Interviewer: A lone cysteine sits in a loop between a strand and a helix of our target, Peptidase C26 from Lentilactobacillus hilgardii. The target sequence is: MVKETERVHKPILGICRGQQVINVAFGGSLYQDIQSQLGNSTKHEQYPTSWEIPTHYINTVAHSWLNDLLGDRFAVNSFHHQAVHKLATGLTVIATSDDGIIEGIQSNDGQVIGVQFHPEMMIHSYPTFRKIFAYFAKLVETVE

The starting minibinder, 78 residues long, is: QSIDERLRELLGEKSIEGVSDEVKERAHRLLSLILPYLKDRDFDLFFGANDSDISGIAAVDKKDGKLIFINFFDPLSQ

A model of the two together, with the target as the first chain:
Amino acid sequence: MVKETERVHKPILGICRGQQVINVAFGGSLYQDIQSQLGNSTKHEQYPTSWEIPTHYINTVAHSWLNDLLGDRFAVNSFHHQAVHKLATGLTVIATSDDGIIEGIQSNDGQVIGVQFHPEMMIHSYPTFRKIFAYFAKLVETVE
Amino acid sequence: QSIDERLRELLGEKSIEGVSDEVKERAHRLLSLILPYLKDRDFDLFFGANDSDISGIAAVDKKDGKLIFINFFDPLSQ
Repeated sequence: MVKETERVHKPILGICRGQQVINVAFGGSLYQDIQSQLGNSTKHEQYPTSWEIPTHYINTVAHSWLNDLLGDRFAVNSFHHQAVHKLATGLTVIATSDDGIIEGIQSNDGQVIGVQFHPEMMIHSYPTFRKIFAYFAKLVETVE
Repeated sequence: QSIDERLRELLGEKSIEGVSDEVKERAHRLLSLILPYLKDRDFDLFFGANDSDISGIAAVDKKDGKLIFINFFDPLSQ
């Protein structure tokens, strides 16, 4: 499914597990457990803290879609223990946490995008995250 | 209005049994943001859980059978 889409350009948005699936489908790998494999200083599984509450910062790549929408650095939520390890050929990192976890990706043509956090769960307290969905909708509208 | 009723307004007659109320709320929020942008497209929605209790939503364009979006909902309790 995902490899077939590389031949036929179409928008895909992956959120959390969806970002991980995109990377694996393009030929990359995952950390199976970031706490034990990396010894991270940031807890990326924030339960029982509410989804609505950002708990750590990410840094975005200048001129990426995510940077253009939300700026250089902002706080996000986190509910994952796996993460992108080896990024697949054909994907680019567009955001990382301070402890080095890949938090955003895009394909070379910009039509496949992903984030590791859950923006849909923060939109009531932090409406700026709606911009991610508006951006994706624009991608959908411009592809036939 | 219950979460089941709100979610069925977006999904129609698709099955939502076996999915926790928390996952239903997450699905409702996501669909509410995405579906207005898809209103003029002819697509199928798929919502459900696989054999491993991983729930997901996918939209597939009916014209070409291509994936429009996909999201997975991990269980909160790990």

What kind of evidence do we have?

Designer: Every structure and binding outcome here is a prediction, with no affinity measurements behind it. Each round compares swaps in the binder with the parent sequence, the best design so far.

Interviewer: What does lysine 66 to proline do?

Designer: Predicted binding stays about the same. Neither the starting binder nor this loop variant has a reliable placement on the target, so there are no contacts to interpret.

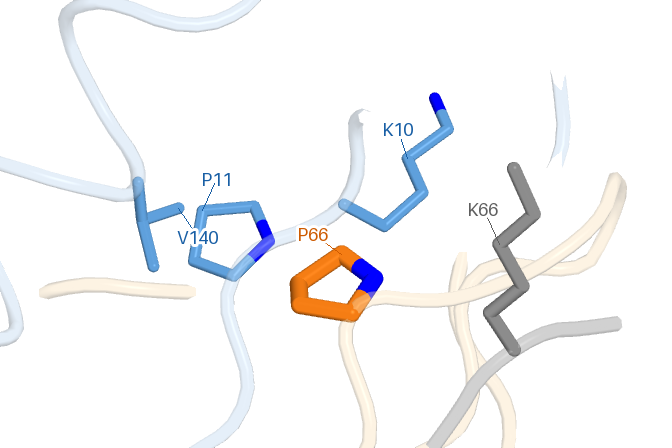
Lysine 66 to proline near target Lys10, Pro11 and Val140, with the old side chain gray, the new one orange and target residues blue. Throughout, dashed lines are the polar contacts of just the one model drawn; the text counts only contacts that most of the models share.

Interviewer: And lysine 66 to alanine?

Designer: No real change is predicted. Trimming the side chain and removing its charge leaves the placement unresolved.

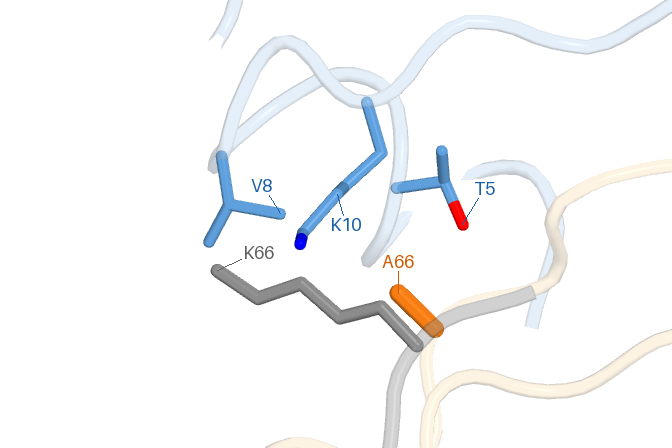
Lysine 66 to alanine, with target Thr5, Val8 and Lys10.

Interviewer: Tyrosine 37 to lysine, together with glutamine 78 to arginine?

Designer: The pair is predicted to impair binding. It adds positive charge to the second helix and the tail, but neither swap is isolated, and there is no dependable pose to explain the loss.

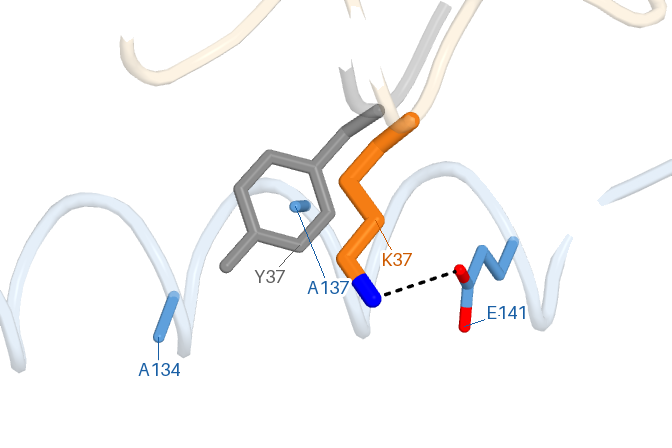
Tyrosine 37 to lysine, with target Ala134, Ala137 and Glu141.

Interviewer: Arginine 26 to lysine, with aspartate 74 to valine?

Designer: Predicted binding holds level. The helix keeps its charge, a loop loses one, and the docking remains uncertain.

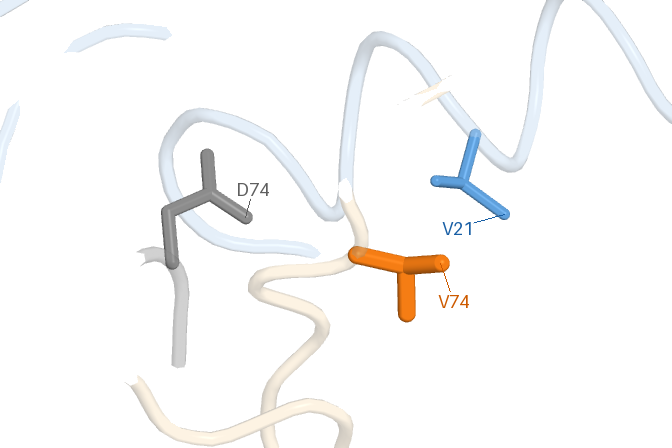
Aspartate 74 to valine, with target Val21.

Interviewer: Phenylalanine 72 to tyrosine?

Designer: It is predicted to be neutral. An extra hydroxyl on the third strand does not settle the pose.

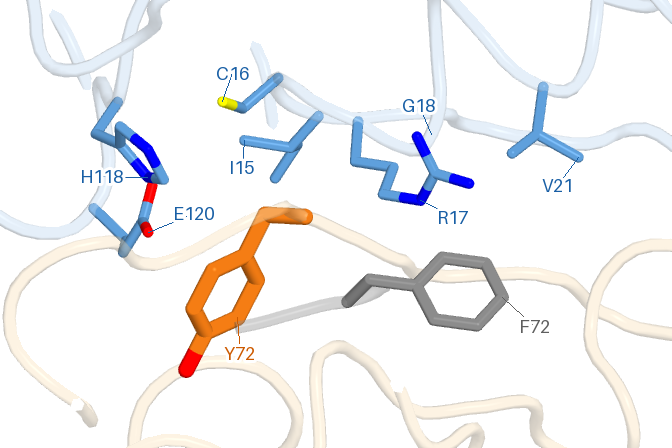
Phenylalanine 72 to tyrosine, with target Ile15, Cys16, Arg17 and His118.

Interviewer: Leucine 67 to glutamine?

Designer: This is predicted to impair binding. A hydrophobic loop residue turns polar, but no trustworthy contacts show why that matters.

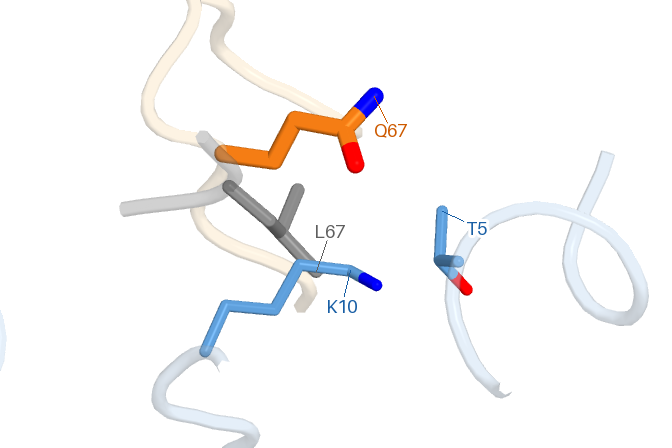
Leucine 67 to glutamine, with target Thr5 and Lys10.

Interviewer: Arginine 29 to phenylalanine?

Designer: Predicted binding hardly moves. An aromatic ring on the second helix brings no defined interface.

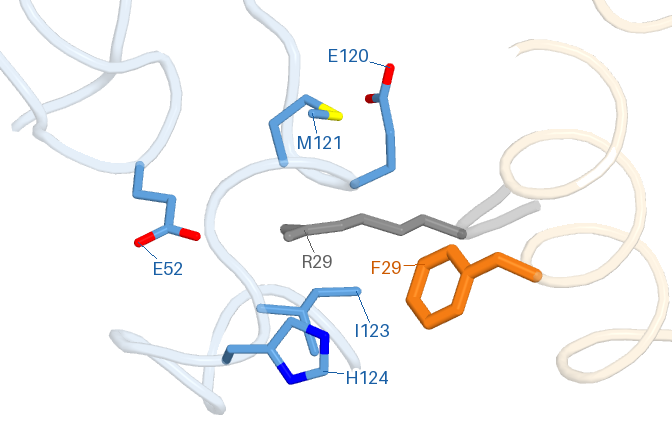
Arginine 29 to phenylalanine, with target Glu120, Met121 and Ile123.

Interviewer: Leucine 76 to alanine?

Designer: The prediction is essentially unchanged. With a smaller residue near its end, the binder still lacks a clear position.

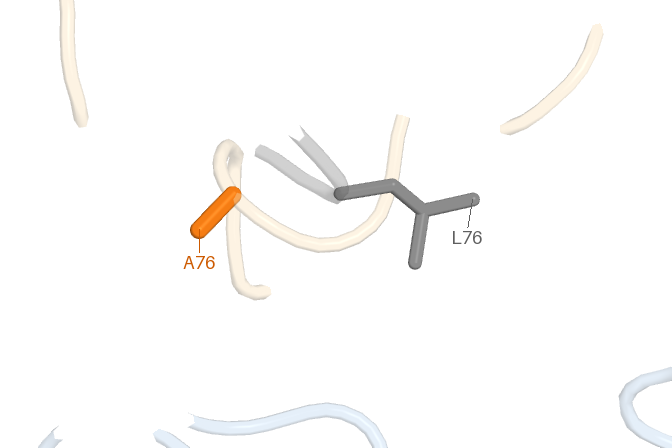
Leucine 76 to alanine, with no target residue close enough to draw.

Interviewer: Lysine 66 to arginine?

Designer: Predicted binding is much the same, and the pose stays doubtful. The starting design remains the parent sequence.

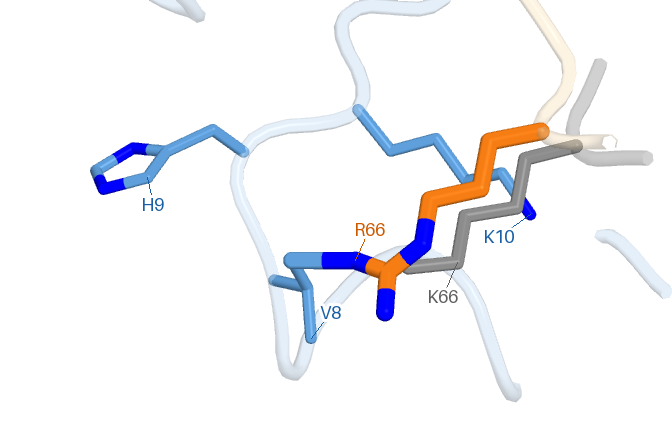
Lysine 66 to arginine, with target Val8, His9 and Lys10.

Interviewer: Asparagine 71 to alanine?

Designer: This is predicted to improve binding greatly, and it becomes the parent sequence. A credible pose appears, with the binder's third strand running along a target strand. Ala71 itself only grazes target Leu13, so its likely contribution is to make room: a small nonpolar side chain may let the strands meet where a larger, polar amide does not.

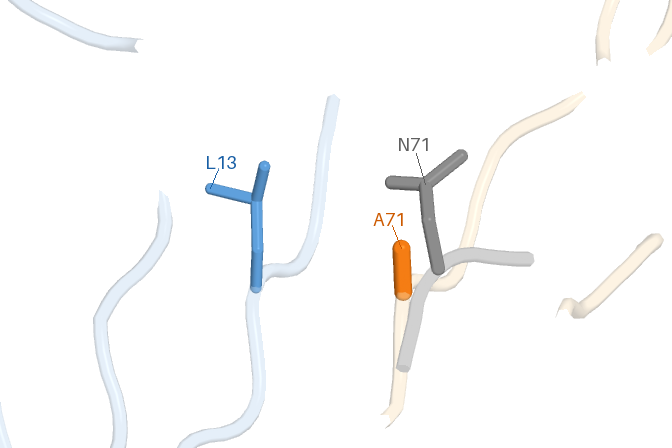
Asparagine 71 to alanine, with target Leu13.

Interviewer: What does phenylalanine 72 to tyrosine do in this setting?

Designer: It leaves predicted binding about level, so phenylalanine stays. Either ring rests against target Ile12, and the backbone hydrogen-bonds to the backbones of target Leu13 and Ile15. Those bonds have no need of a side-chain hydroxyl.

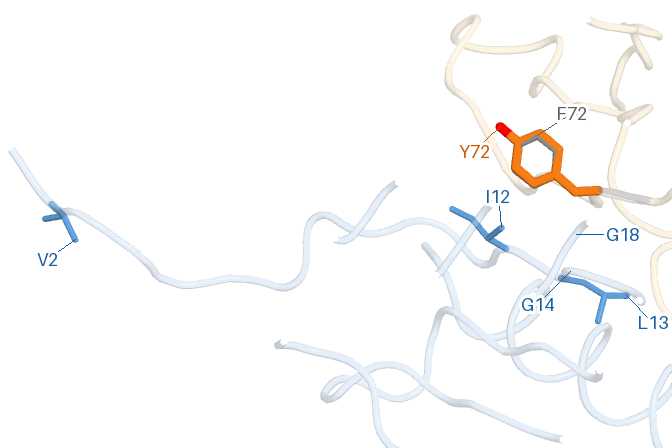
Phenylalanine 72 to tyrosine, with target Ile12, Leu13 and Gly14.

Interviewer: Leucine 30 to isoleucine?

Designer: The swap is predicted to improve binding and is carried forward. Leucine, in the second helix, touches target Ile15, Glu120 and Phe133. Isoleucine keeps only the first two, while binder Arg26 gains contact with Glu120. Branching closer to the backbone may seat the helix a little differently.

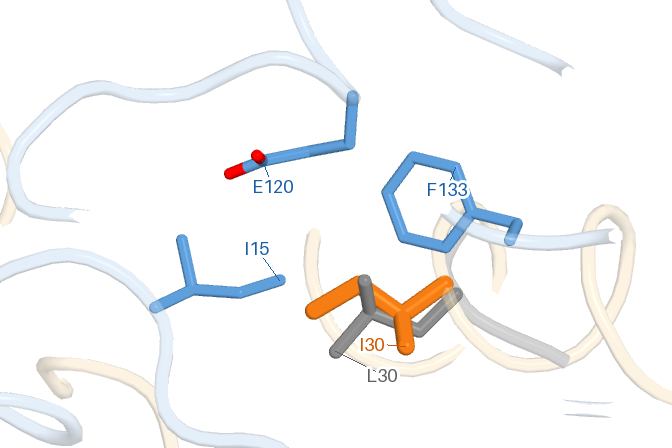
Leucine 30 to isoleucine, with target Ile15, Glu120 and Phe133.

Interviewer: Arginine 26 to lysine, with isoleucine 68 to valine?

Designer: Together they are predicted to improve binding, and both join the parent sequence. Lys26 retains arginine's packing and salt bridge with target Glu120. Val68, on the third strand, brushes target Lys10, Pro11 and Val140, as isoleucine does. Elsewhere, binder Arg41 trades a hydrogen bond to the backbone of target Val143 for a salt bridge with Glu144. That may help, but neither swap can take the credit alone.

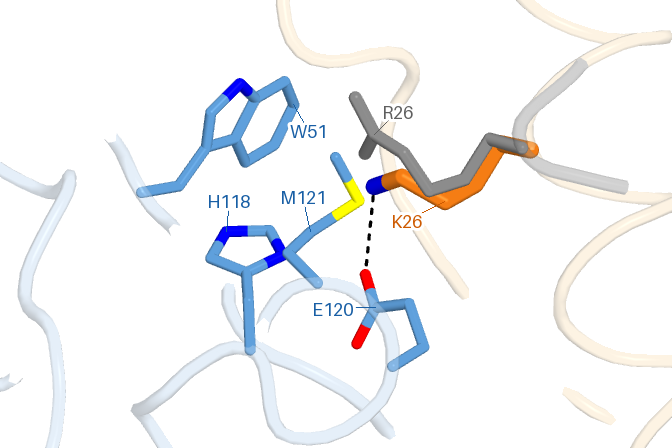
Arginine 26 to lysine, with target His118, Glu120 and Met121.

Interviewer: Alanine 71 to glutamate?

Designer: It is predicted to impair binding severely. In place of alanine's light touch on target Leu13, glutamate presses against Ile15 and hydrogen-bonds to His118, but brings its negative charge close to target Glu120. Repulsion probably outweighs the new contacts. Since uncharged asparagine also fares poorly, size or polarity may matter too.

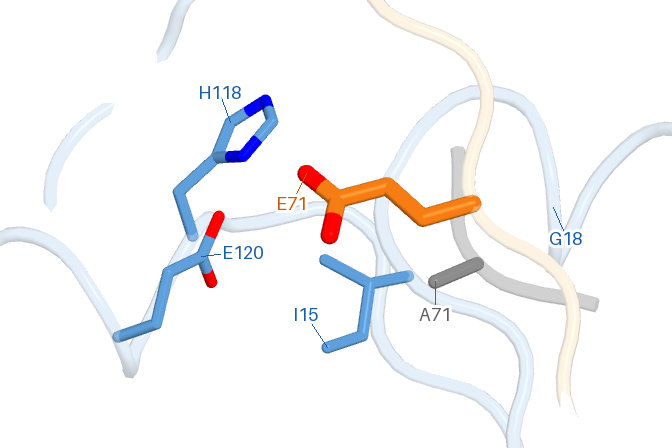
Alanine 71 to glutamate, with target Ile15, His118 and Glu120.

Interviewer: Leucine 33 to arginine?

Designer: This is predicted to impair binding sharply. Leucine nestles among target Glu120, Ile123, Arg130 and Phe133, whereas with arginine the pose becomes unreliable. A long, charged side chain presumably fits badly against this partly hydrophobic patch, which already holds an arginine.

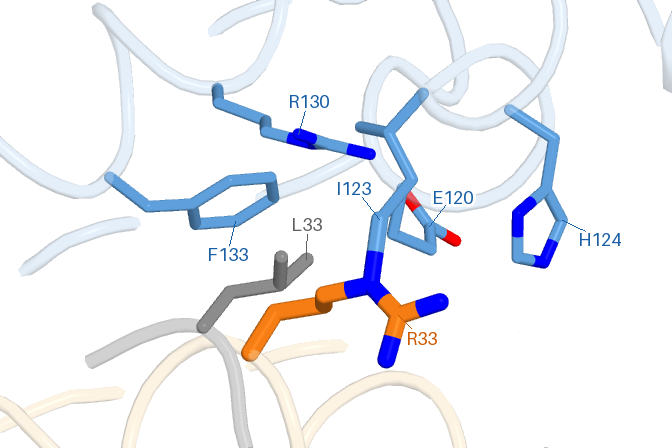
Leucine 33 to arginine, with target Glu120, Ile123, Arg130 and Phe133.

Interviewer: Leucine 76 to proline?

Designer: It is predicted to improve binding, so it enters the parent sequence. Neither residue makes lasting contact with the target. The gains lie in the binder's first helix: Ile3 meets target Phe26, Leu7 meets Ile12, and Arg6 hydrogen-bonds to the backbone of Ala25. Meanwhile, binder Lys26 and Leu67 lose their packing against target Glu120 and Lys10, respectively. Proline may stiffen the tail and shift the fit, though the contacts do not show how.

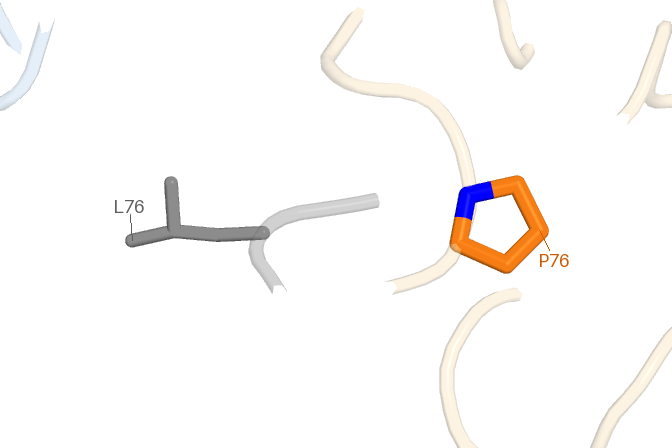
Leucine 76 to proline, with no target residue within drawing range.

Interviewer: Aspartate 74 to isoleucine?

Designer: The swap is predicted to impair binding heavily. Both residues lie against target Cys16 and Arg17, but only aspartate hydrogen-bonds to His118 and the Arg17 backbone. Binder Asp53 also loses a backbone hydrogen bond to Arg17, Pro75 loses contact with it, and Leu7 leaves target Ile22. A new contact between binder Pro76 and target Trp51 does not compensate. Aspartate seems to anchor this loop. The earlier valine here, paired with another swap, looks neutral perhaps because there is no settled interface to lose at that stage.

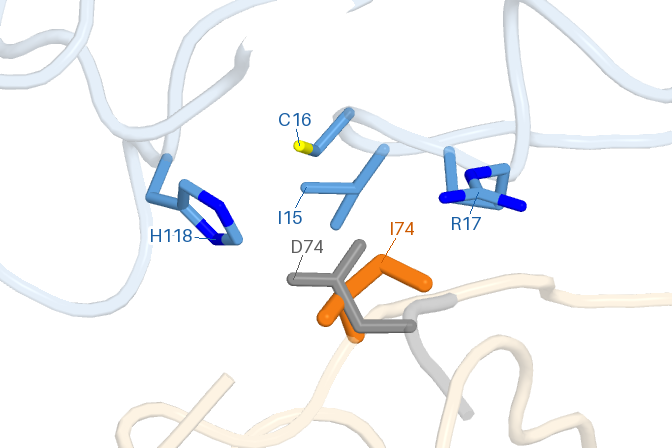
Aspartate 74 to isoleucine, with target Cys16, Arg17 and His118.

Interviewer: Isoleucine 70 to valine?

Designer: Predicted binding is about the same, and isoleucine stays. Both pack against target Ile12 and pair through the backbone with Pro11 and Leu13. Binder Leu7 loses its contacts with target Ile12, Ile22 and Ala25, at no evident cost.

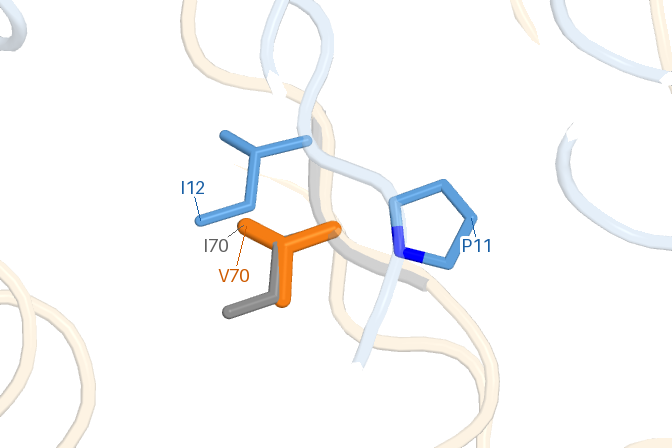
Isoleucine 70 to valine, with target Pro11 and Ile12.

Interviewer: Which design comes out best overall?

Designer: The one carrying Lys26, Ile30, Val68, Ala71 and Pro76, which is predicted to bind far better than the start and has a well-defined modelled interface. Its sequence is: QSIDERLRELLGEKSIEGVSDEVKEKAHRILSLILPYLKDRDFDLFFGANDSDISGIAAVDKKDGKLVFIAFFDPPSQ

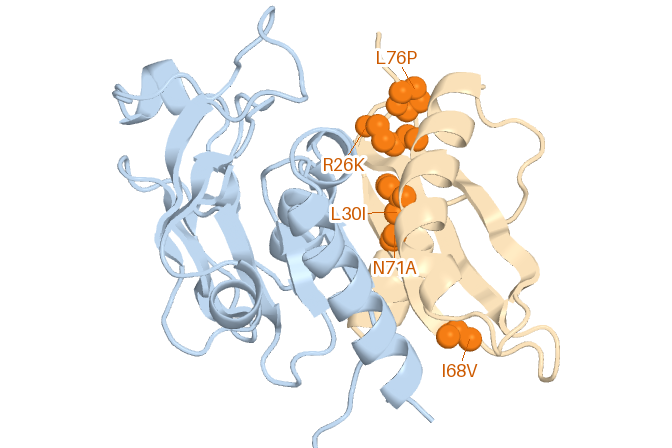
The final complex, with the target pale blue, the binder pale orange and side chains that differ from the start as orange spheres.

Interviewer: So what does this target want from a binder?

Designer: The predictions favor a strand that pairs with the target backbone from Pro11 to Ile15, through binder positions 70 and 72. Isoleucine or valine serves at 70, phenylalanine or tyrosine at 72, and small, nonpolar alanine does best between them.

Hydrophobic side chains flank that strand. Binder Ile30, Leu33, Ile34, Tyr37, Leu38 and Phe69 cover a surface including target Ile15, Ile123, Phe133, Phe136, Ala137 and Val140. Binder Ile3, Leu7 and Leu10 meet the target helix from Val21 to Phe26, though only the model's contacts support their role.

Beside the target's cysteine, the predictions favor polar anchors: binder Asp74 bonding to His118 and the Arg17 backbone, and Asp53 forming a salt bridge with Arg17. Proline at 76 appears to help indirectly. They argue against asparagine or glutamate at 71, arginine at 33, and a hydrophobic replacement that strips position 74 of its hydrogen bonds.